The target was a WYL domain-containing protein from Hyphomicrobiales.

Target sequence, whose residues carry no prefix: MTAERLKRAILDRRCLTAWYRGTERRFALHALGLKADGTPAAFAFQYGGGTTTNLPARGEWRCFDLDQLADIQQNGDRWRTPPNYNLARQTCLAEILLSIPER

Starting antibody Fv, numbered sequentially along its heavy (H:) and light (L:) chains: VH: QVQLVQSGAEVKKPGSSVKVSCKASGYSFSTSILNWVRQAPGQGLEWMGRIVPILDYIDYNGKFKGRVTITADKSTSTAYMELSSLRSEDTAVYYCARQSRGNAAFAYWGQGTLVTVSS VL: DIVMTQTPLSLPVTPGEPASISCRSSKSLVDKNGNTLLYWYLQKPGQSPQLLIYQASNRASGVPDRFSGSGSGTDFTLKISRVEAEDVGVYYCAQSLEGPTTFGGGTKVEIK

In silico complex, binder last:
């Protein structure tokens, strides 16, 4: 169950590996919710894997459409919550349904 | 096109439970928000809750104090609303409604299911 | 919970005449992106509700241009420029800014 795996990853702070738009991504899932258009999405810190653009060495926040994530697996990597984690300022999710608390 | 077809009318005794189904077609069920709304005879509309099926995320109106259970079966594109500990005040038409993309409107409604609670 | 107050409760109209329905919310319905999350629905006799206006002023697909929505913040109006016999029913405003979604009490429009 994909929904349960995503919720557990947030609740237990477990990093994930998944395919997204043709590349494998490694990320720490920080929030689940709805985009402004109602699309279910994940606000995630990508620290590894491919992109269609350059991924900074320290990682970058991403907005993943949930229906485009495939082969979701826990990967055992160290959890990361960068200091710029800010739910009020992020633009991925218009409505937040589940999240890691801010500091 | 988009259709929401609900289960048929029910007559229930006080203290029992009812489970209303809503079968969806013509859209991506798993990625769309489905709402439940009821209307007592001669009264207005009352939101009961919603489900986001891909997340199995359910949000309830606290007015019902845990008497409502909303579920979905993605394999059959069917949502369910169960109301327990029925009272005569729960006599109403129960609707499912799909939330539109991009504007949060309830653009598509099921035909409604009359639930009558009487002894 | 956001309280939605509609007036009037009943609105008898003569066909061809204008009609106006007021809706007031207990707090502003403007979200952080500037969208106004106020909606109008019509429930014709014996039917399910149908969407008329989304986000305060936008007509839903297939809704005649005699229907218009206006207002901002906490005060909203639905206008029907020339009422037709098929416009009878109960009109509801609703907000979706905060859960639970809440509806106004309804305005029954009927031909006198």
């Amino acid at each position: 169950m994909t929904a349960e795996r995503l919720k557990r990853a947030i609740l237990d702070r477990r990093c994930l590996t998944a395919w997204y738009r043709g590349t494998e991504r490694r990320f720490a899932l920080h929030a689940l919710g709805l985009k402004a258009d109602g699309t279910p999405a994940a606000f995630a810190f990508q620290y590894g894997g491919g992109t269609t653009t350059n991924l900074p060495a320290r990682g970058e926040w991403r907005c993943f459409d949930l229906d485009q994530l495939a082969d979701i697996q826990q990967n055992g990597d160290r959890w990361r919550t960068p200091p710029n984690y800010n739910l009020a300022r992020q633009t991925c999710l218009a409505e937040i349904l589940l999240s890691i608390p801010e500091r | 096109q988009v259709q929401l077809v609900q289960s048929g009318a029910e007559v229930k005794k006080p203290g029992s439970s009812v489970k209303v189904s809503c079968k969806a077609s013509g859209y991506s069920f798993s990625t769309s928000i489905l709402n439940w709304v009821r209307q007592a005879p001669g009264q207005g509309l009352e939101w009961m809750g919603r489900i986001v099926p891909i997340l199995d995320y359910i949000d309830y109106n606290g007015k019902f104090k845990g008497r409502v259970t909303i579920t979905a079966d993605k394999s059959t594109s069917t949502a369910y609303m169960e109301l327990s500990s029925l009272r005569s005040e729960d006599t109403a038409v129960y609707y499912c409604a799909r939330q539109s993309r991009g504007n949060a409107a309830f653009a598509y409604w099921g035909q409604g299911t009359l639930v009558t609670v009487s002894s | 919970d956001i309280v939605m107050t509609q007036t009037p409760l009943s609105l008898p109209v003569t066909p061809g005449e204008p009609a106006s329905i007021s809706c007031r919310s207990s707090k502003s319905l403007v979200d952080k992106n500037g969208n106004t999350l106020l909606y109008w629905y019509l429930q014709k006799p014996g039917q399910s509700p149908q969407l008329l206006i989304y986000q305060a002023s936008n007509r839903a697909s297939g809704v005649p241009d005699r229907f218009s929505g206006s207002g901002s913040g906490t005060d909203f109006t639905l206008k029907i420029s020339r009422v037709e016999a098929e416009d009878v029913g109960v009109y509801y405003c609703a907000q979706s800014l905060e859960g639970p979604t809440t509806f106004g009490g309804g305005t029954k429009v009927e031909i006198k």

No binding was measured; every structure and outcome here was computed.

The predicted outcome of the first step, H:p.Leu55Asp/H:p.Tyr57His, was a large loss against the parent, the best design so far. In CDR-H2, H:Leu55 had packed against Leu32 and Leu66 while its backbone hydrogen-bonded to Lys7, and H:Tyr57 had rested on Leu97. The variant could not be placed reliably on the target. Burying a carboxylate among leucines is costly, and histidine offers a smaller, more polar ring, so either mutation could have contributed.

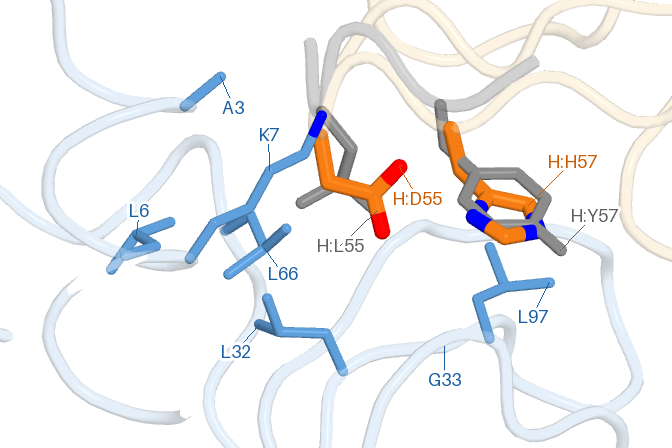
H:p.Leu55Asp/H:p.Tyr57His laid onto the parent's pose near Lys7, Leu32, Leu66 and Leu97, with old side chains gray, new ones orange and target residues blue. In every panel, a dashed line is a polar contact in that particular model; only those that persist from model to model count as bonds in the text.

Following H:p.Arg50His/H:p.Ile54Met/H:p.Leu55Ile/H:p.Tyr57Gly, the target was predicted to be bound far worse than by the parent, with no dependable pose. H:Arg50 had formed a salt bridge with Glu95, which a short, mostly neutral histidine would struggle to replace. H:Ile54 had packed against Pro40, Leu66 and Asp67. The mutations at H:54 and H:55 kept hydrophobic character but altered shape, while glycine removed the ring that covered Leu97.

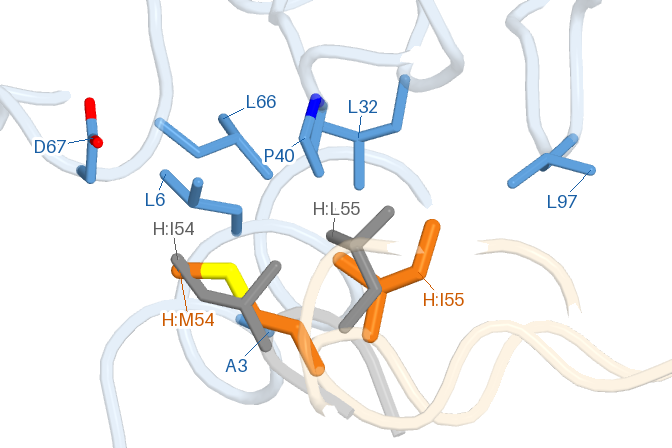
H:p.Ile54Met/H:p.Leu55Ile with the target's Leu32, Pro40, Leu66 and Asp67.

With H:p.Asp56Leu/H:p.Arg101Asn/H:p.Gly102Lys/L:p.Lys32Trp, predicted binding weakened sharply, and the binder's position became uncertain. The backbone of H:Asp56 had bonded to Lys7. In CDR-H3, H:Gly102 had made a backbone-to-backbone hydrogen bond with Asp37, which H:Arg101 only grazed. L:Lys32, in CDR-L1, had lain loosely beside Ala88, Gln90 and Leu93. Backbone bonds depend on loop shape, which the new side chains may have disturbed.

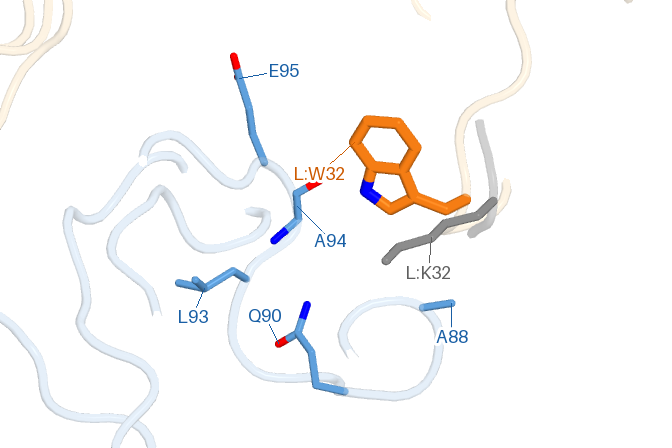
L:p.Lys32Trp laid onto the parent's pose beside Ala88, Gln90 and Leu93.

The modelled interface for H:p.Ile33Phe/L:p.Lys32Trp was far worse than the parent's. H:Ile33, in CDR-H1, had packed against Leu34 on a target strand, and L:Lys32 had made only glancing contacts. Both mutations introduced bulky, rigid rings, and no trustworthy pose emerged. Crowding was a plausible cause, though it could not be assigned to either site.

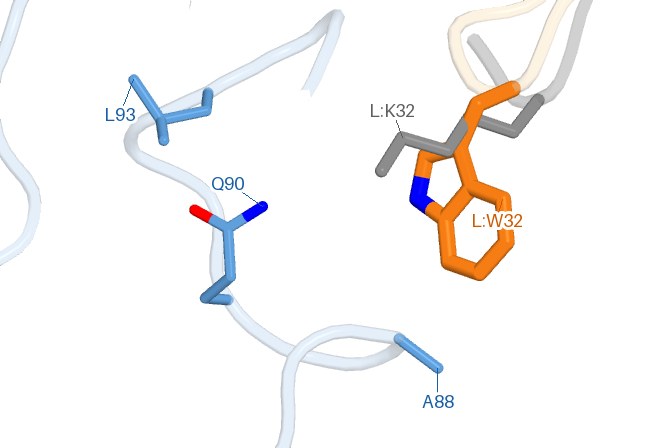
L:p.Lys32Trp set on the parent's pose, with Ala88, Gln90 and Leu93 of the target.

Once the binder acquired H:p.Ile54Leu/H:p.Asp56Asn, the complex was expected to be much less stable, and its arrangement was unresolved. Both mutations were conservative. Leucine moved the branch point of the side chain that had fitted against Pro40, Leu66 and Asp67. Asparagine could in principle keep the backbone bond to Lys7, but it removed a negative charge near that lysine. The contacts did not explain so large an effect.

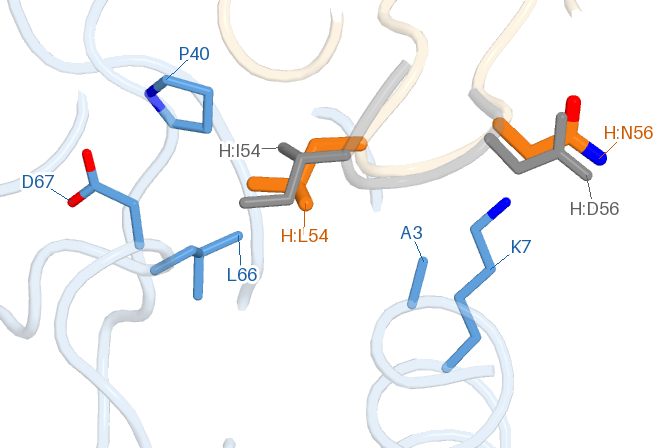
H:p.Ile54Leu/H:p.Asp56Asn near the target's Lys7, Pro40, Leu66 and Asp67.

For H:p.Ile33Leu/L:p.Lys32Leu, the computed result was a heavy loss relative to the parent. No convincing complex was obtained, although neither mutation added much bulk. Leucine may have met Leu34 less snugly than H:Ile33 had, while at L:32 it removed a charged group capable of hydrogen bonding to the loop around Gln90.

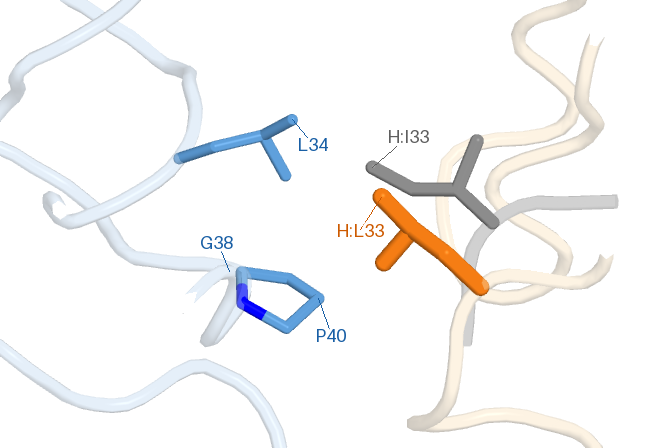
H:p.Ile33Leu with Leu34, Gly38 and Pro40 of the target.

After H:p.Ile54Phe/H:p.Tyr57Leu, the target was expected to be held far more weakly than by the parent. This step put a ring where isoleucine had fitted against Pro40 and Leu66, and took one away from Leu97. Both sites stayed hydrophobic, yet the binder found no well-defined position, suggesting that shape mattered at one or both.

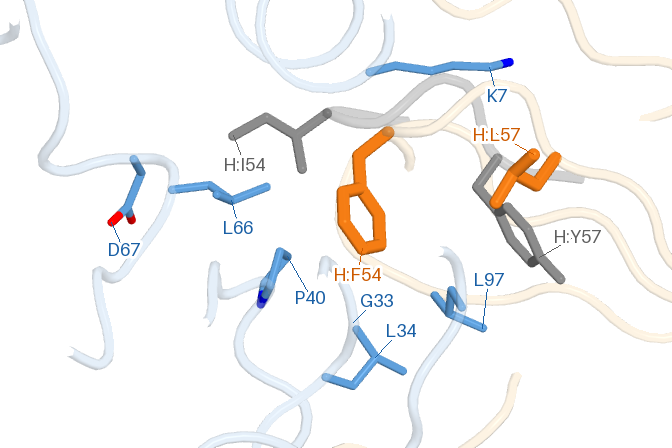
H:p.Ile54Phe/H:p.Tyr57Leu beside the target's Pro40, Leu66, Asp67 and Leu97.

With H:p.Ile33Leu/H:p.Ile54Thr/H:p.Leu55Asn/H:p.Arg101Asn, modelled binding fell steeply, leaving no reliable contacts to inspect. Threonine and asparagine brought polar groups to the patch formed by Leu32, Pro40 and Leu66, where they would probably shed water without finding good partners. The step also reshaped the side chain against Leu34 and removed a positive charge near Asp37.

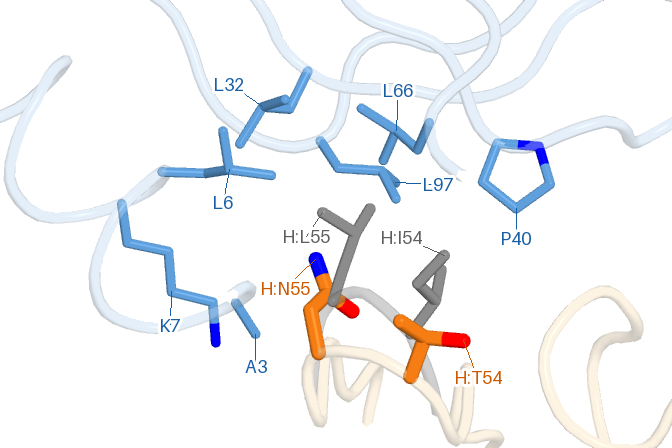
H:p.Ile54Thr/H:p.Leu55Asn laid onto the parent's pose near Leu32, Pro40 and Leu66.

The interface predicted for H:p.Ile54Ala/H:p.Tyr57Arg was much poorer than that of the parent, and its geometry was uncertain. Alanine removed most of the side chain that had covered Pro40 and Leu66. Arginine replaced the ring on Leu97 with a flexible, positively charged chain not far from Lys7. Lost packing and charge repulsion were both plausible causes.

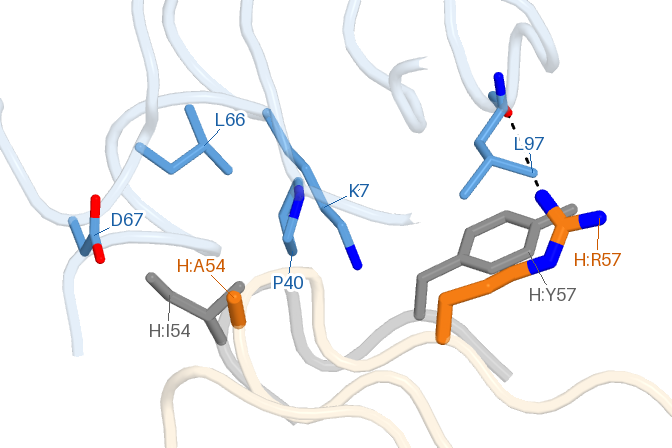
H:p.Ile54Ala/H:p.Tyr57Arg with the target's Lys7, Pro40, Leu66 and Leu97.

Given H:p.Ile33Thr/H:p.Arg50Ser/H:p.Leu55Trp/H:p.Tyr57Phe, the complex was predicted to be far less stable, with no credible pose. Serine could not reproduce the salt bridge to Glu95, threonine offered Leu34 less hydrophobic surface, and tryptophan may have been too large for the space by Leu32 and Leu66. Phenylalanine kept a ring for Leu97, but its own effect was hidden among the others.

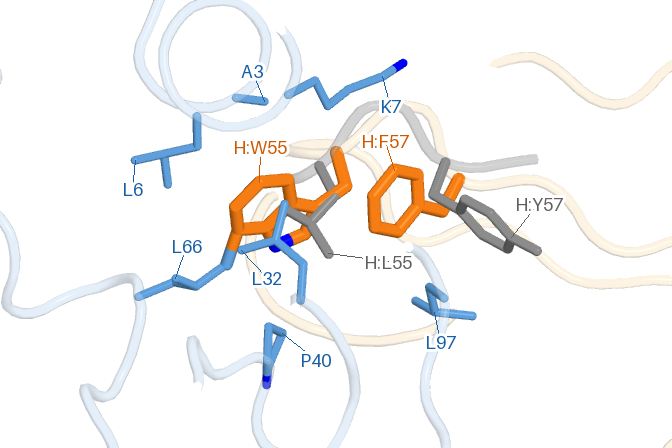
H:p.Leu55Trp/H:p.Tyr57Phe near Lys7, Leu32, Leu66 and Leu97 of the target.

Compared with the parent, H:p.Val52Glu/H:p.Gly102Phe gave a large predicted loss. H:Val52 had packed against Pro40, a nonpolar neighbour with little to offer a glutamate. Phenylalanine added a ring where H:Gly102 had approached Asp37 closely enough to bond backbone to backbone. The variant could not be positioned with any certainty, so both explanations remained inferences.

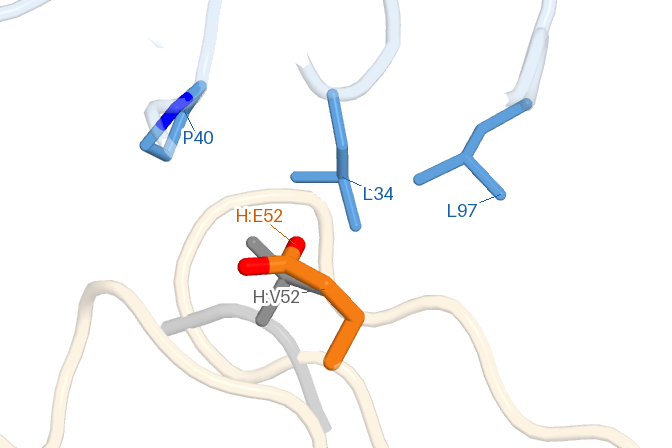
H:p.Val52Glu with the target's Leu34, Pro40 and Leu97.

Following H:p.Tyr57Phe/L:p.Glu98Gly, the target was predicted to be bound better than by the parent. H:Phe57 packed against Leu97 as tyrosine had, so the hydroxyl appeared dispensable. Position L:98, in CDR-L3, made no lasting contact before or after. Removing its charge or loosening its loop may have helped indirectly, but the contacts did not explain the gain. Both mutations were carried forward into the new parent.

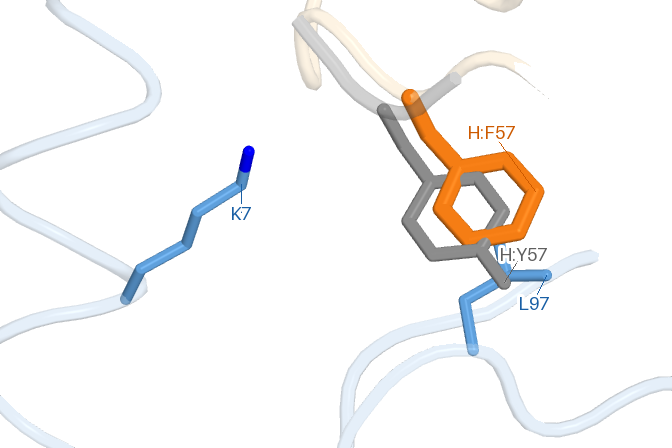
H:p.Tyr57Phe beside Lys7 and Leu97 of the target.

With H:p.Ile54Val/H:p.Asp56Met/H:p.Phe57Ile/L:p.Gly99Lys, predicted binding dropped far below that of the new parent, and no firm pose remained. Valine shortened the side chain against Pro40 and Leu66, methionine removed the negative charge near Lys7, and isoleucine took the ring off Leu97. L:Gly99 had only brushed Glu95. A lysine there might have paired with that acid, but any such benefit went unseen.

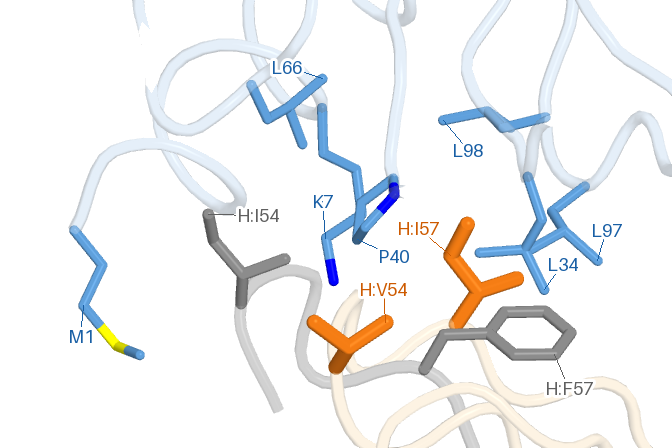
H:p.Ile54Val/H:p.Phe57Ile with the target's Pro40, Leu66 and Leu97.

The computed interface for H:p.Ile33Leu/H:p.Ile54Leu/H:p.Phe57Leu/H:p.Ala104Val was far inferior to the parent's, with the binder's placement in doubt. Leucines replaced the side chains that had packed against Leu34, Pro40, Leu66 and Leu97, while valine enlarged a CDR-H3 residue that had skimmed Ala36 and Asp37. All four sites stayed nonpolar, again suggesting that hydrophobicity could not substitute for fit.

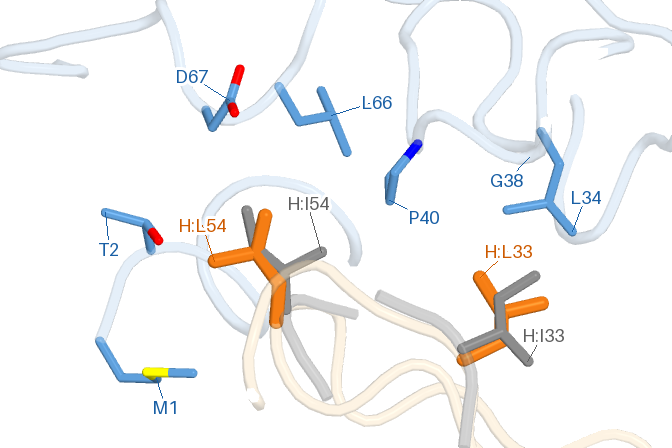
H:p.Ile33Leu/H:p.Ile54Leu near the target's Leu34, Pro40, Leu66 and Asp67.

When the binder took on H:p.Thr31Phe/H:p.Ile54Val/H:p.Ser100Gln/H:p.Gly102His, the complex was expected to be about as stable as before. H:Val54 kept Pro40 but lost Leu66. H:Phe31, in CDR-H1, reached Leu66 while retaining threonine's contact with Asp67, and H:Ile33 gained packing on Gly38. H:His102 lost the backbone bond and only grazed Asp37, as position H:100 did before and after. Gains and losses may have cancelled, with the new ring covering for the shorter valine. The parent was retained.

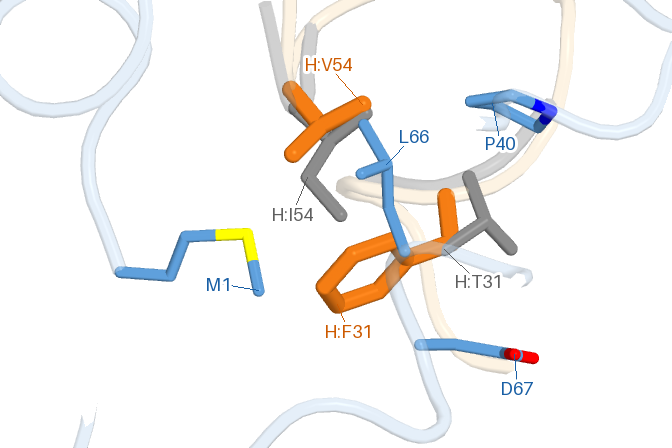
H:p.Thr31Phe/H:p.Ile54Val with Pro40, Leu66 and Asp67 of the target.

The predicted outcome of H:p.Asp56His/H:p.Ser100Lys/L:p.Lys32Arg/L:p.Asn33Thr was a loss against the parent. H:His56 packed against Ala3 but gave up the backbone bond to Lys7, and H:Lys100 formed no salt bridge with nearby Asp37. In this parent, L:Lys32 had hydrogen-bonded to the backbone of Gln90; arginine bonded instead to that of Leu87 and packed against Ala94. L:Thr33 brushed Ala36, like asparagine, and also Ala94. The new contacts apparently did not repay the lost bonds, and the mutations were dropped.

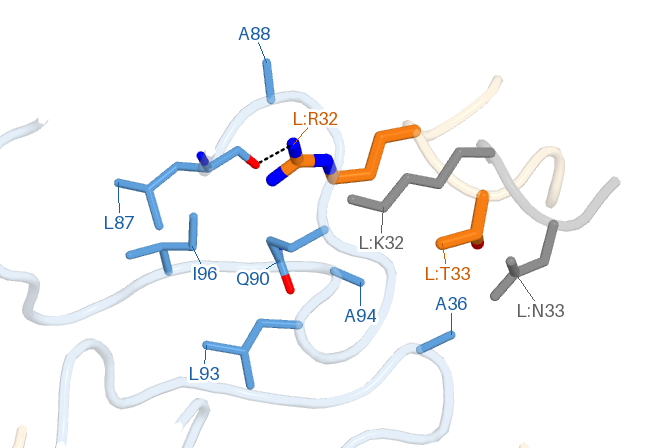
L:p.Lys32Arg/L:p.Asn33Thr beside the target's Ala36, Leu87, Gln90 and Ala94.

After H:p.Val52Leu/L:p.Lys32His/L:p.Asn33Leu/L:p.Pro100Gln, the target was expected to be held more tightly than by the parent. L:His32 kept the bond to the Gln90 backbone, added bonds to the Gln90 side chain and Leu93 backbone, and packed against Ala88 and Ala94. A compact ring that can both pack and hydrogen-bond seemed well matched to this loop. L:Leu33 packed against Thr91 and Ala94, where asparagine had merely skimmed Ala36.

H:Leu52 lay on Pro40, whereas valine in this parent had lain on Leu34, and L:100 made no persistent contact in either form. The richer CDR-L1 contacts were the likeliest source of the gain, although no mutation was tested alone. All four passed into the new parent.

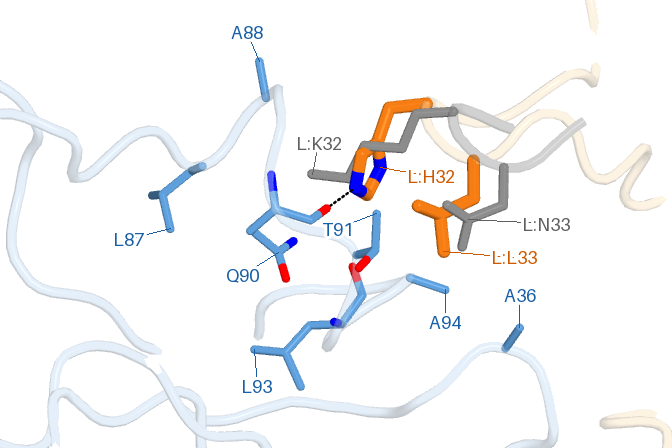
L:p.Lys32His/L:p.Asn33Leu near Ala88, Gln90, Thr91, Leu93 and Ala94, with the old binder laid onto the new pose.

With H:p.Ala104Phe/L:p.Asn35Ile, predicted binding weakened. H:Phe104 packed against Leu34, Ala36, Gly38 and Ala94, far more than alanine's light touch on Ala36, Asp37 and Gly38. However, H:Arg101 lost the salt bridge it made with Asp67 in the parent and gained packing on Gly38, while L:Ile35 lost asparagine's faint contact with Ala36. The ring may have shifted CDR-H3, trading a charge pair for less valuable packing. Neither mutation was kept.

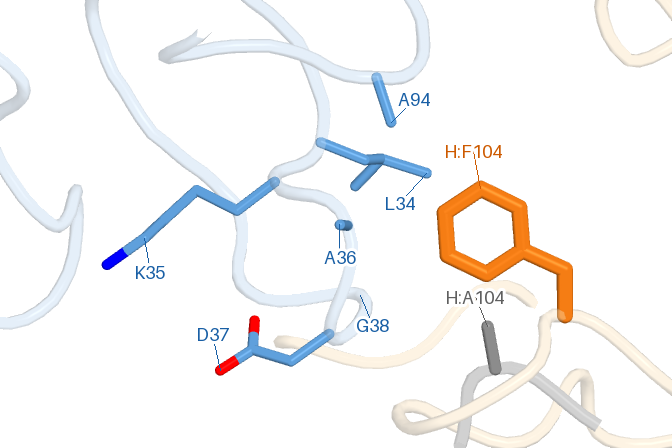
H:p.Ala104Phe with the target's Leu34, Ala36, Gly38 and Ala94.

The best design overall carried H:p.Val52Leu/H:p.Tyr57Phe/L:p.Lys32His/L:p.Asn33Leu/L:p.Glu98Gly/L:p.Pro100Gln. It was predicted to bind far better than the starting antibody, through a confidently modelled interface.

Final sequence: VH: QVQLVQSGAEVKKPGSSVKVSCKASGYSFSTSILNWVRQAPGQGLEWMGRILPILDFIDYNGKFKGRVTITADKSTSTAYMELSSLRSEDTAVYYCARQSRGNAAFAYWGQGTLVTVSS VL: DIVMTQTPLSLPVTPGEPASISCRSSKSLVDHLGNTLLYWYLQKPGQSPQLLIYQASNRASGVPDRFSGSGSGTDFTLKISRVEAEDVGVYYCAQSLGGQTTFGGGTKVEIK

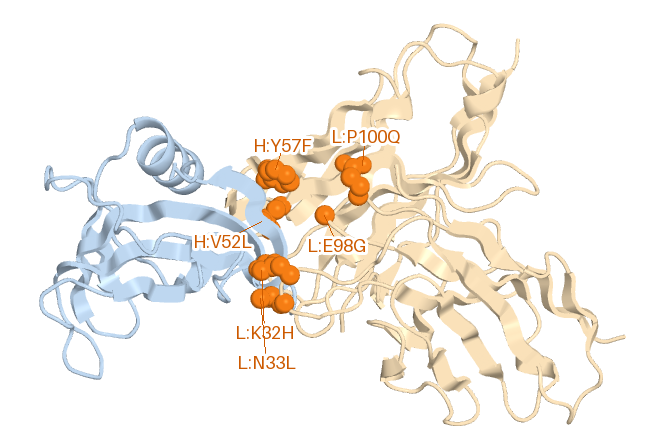
The whole final complex, with the target pale blue, the binder pale orange and side chains that differ from the start as orange spheres.

The predictions favored closely fitted hydrophobic side chains on the target's nonpolar surface: H:Ile33 on Leu34, H:Leu52 on Pro40, H:Ile54 on Pro40 and Leu66, H:Leu55 on Leu32 and Leu66, and an aromatic H:Phe57 on Leu97. H:Thr31 added packing against Pro40 and Asp67. Around these, they favored arginines at H:50 and H:101 for salt bridges to Glu95 and Asp67, backbone bonds from H:Leu55 and H:Asp56 to Lys7, and glycine at H:102 for the backbone bond to Asp37. On the light chain, they favored a small hydrogen-bonding ring, L:His32, for the loop containing Gln90 and Leu93, beside a nonpolar L:Leu33 for Thr91 and Ala94.

The predictions argued against polar or charged groups on the hydrophobic patch, tryptophan at L:32, and added bulk at H:104 that cost a salt bridge. Every variant that replaced H:Ile33, H:Arg50, H:Leu55 or H:Asp56, or put anything but tyrosine or phenylalanine at H:57, fared worse, and the only tolerated change at H:54 was valine in a variant that also carried H:Phe31. Because mutations always came in groups, these preferences remained inferences. The most promising course was to preserve the heavy-chain packing and polar anchors while building contacts from the loosely engaged CDR-L1.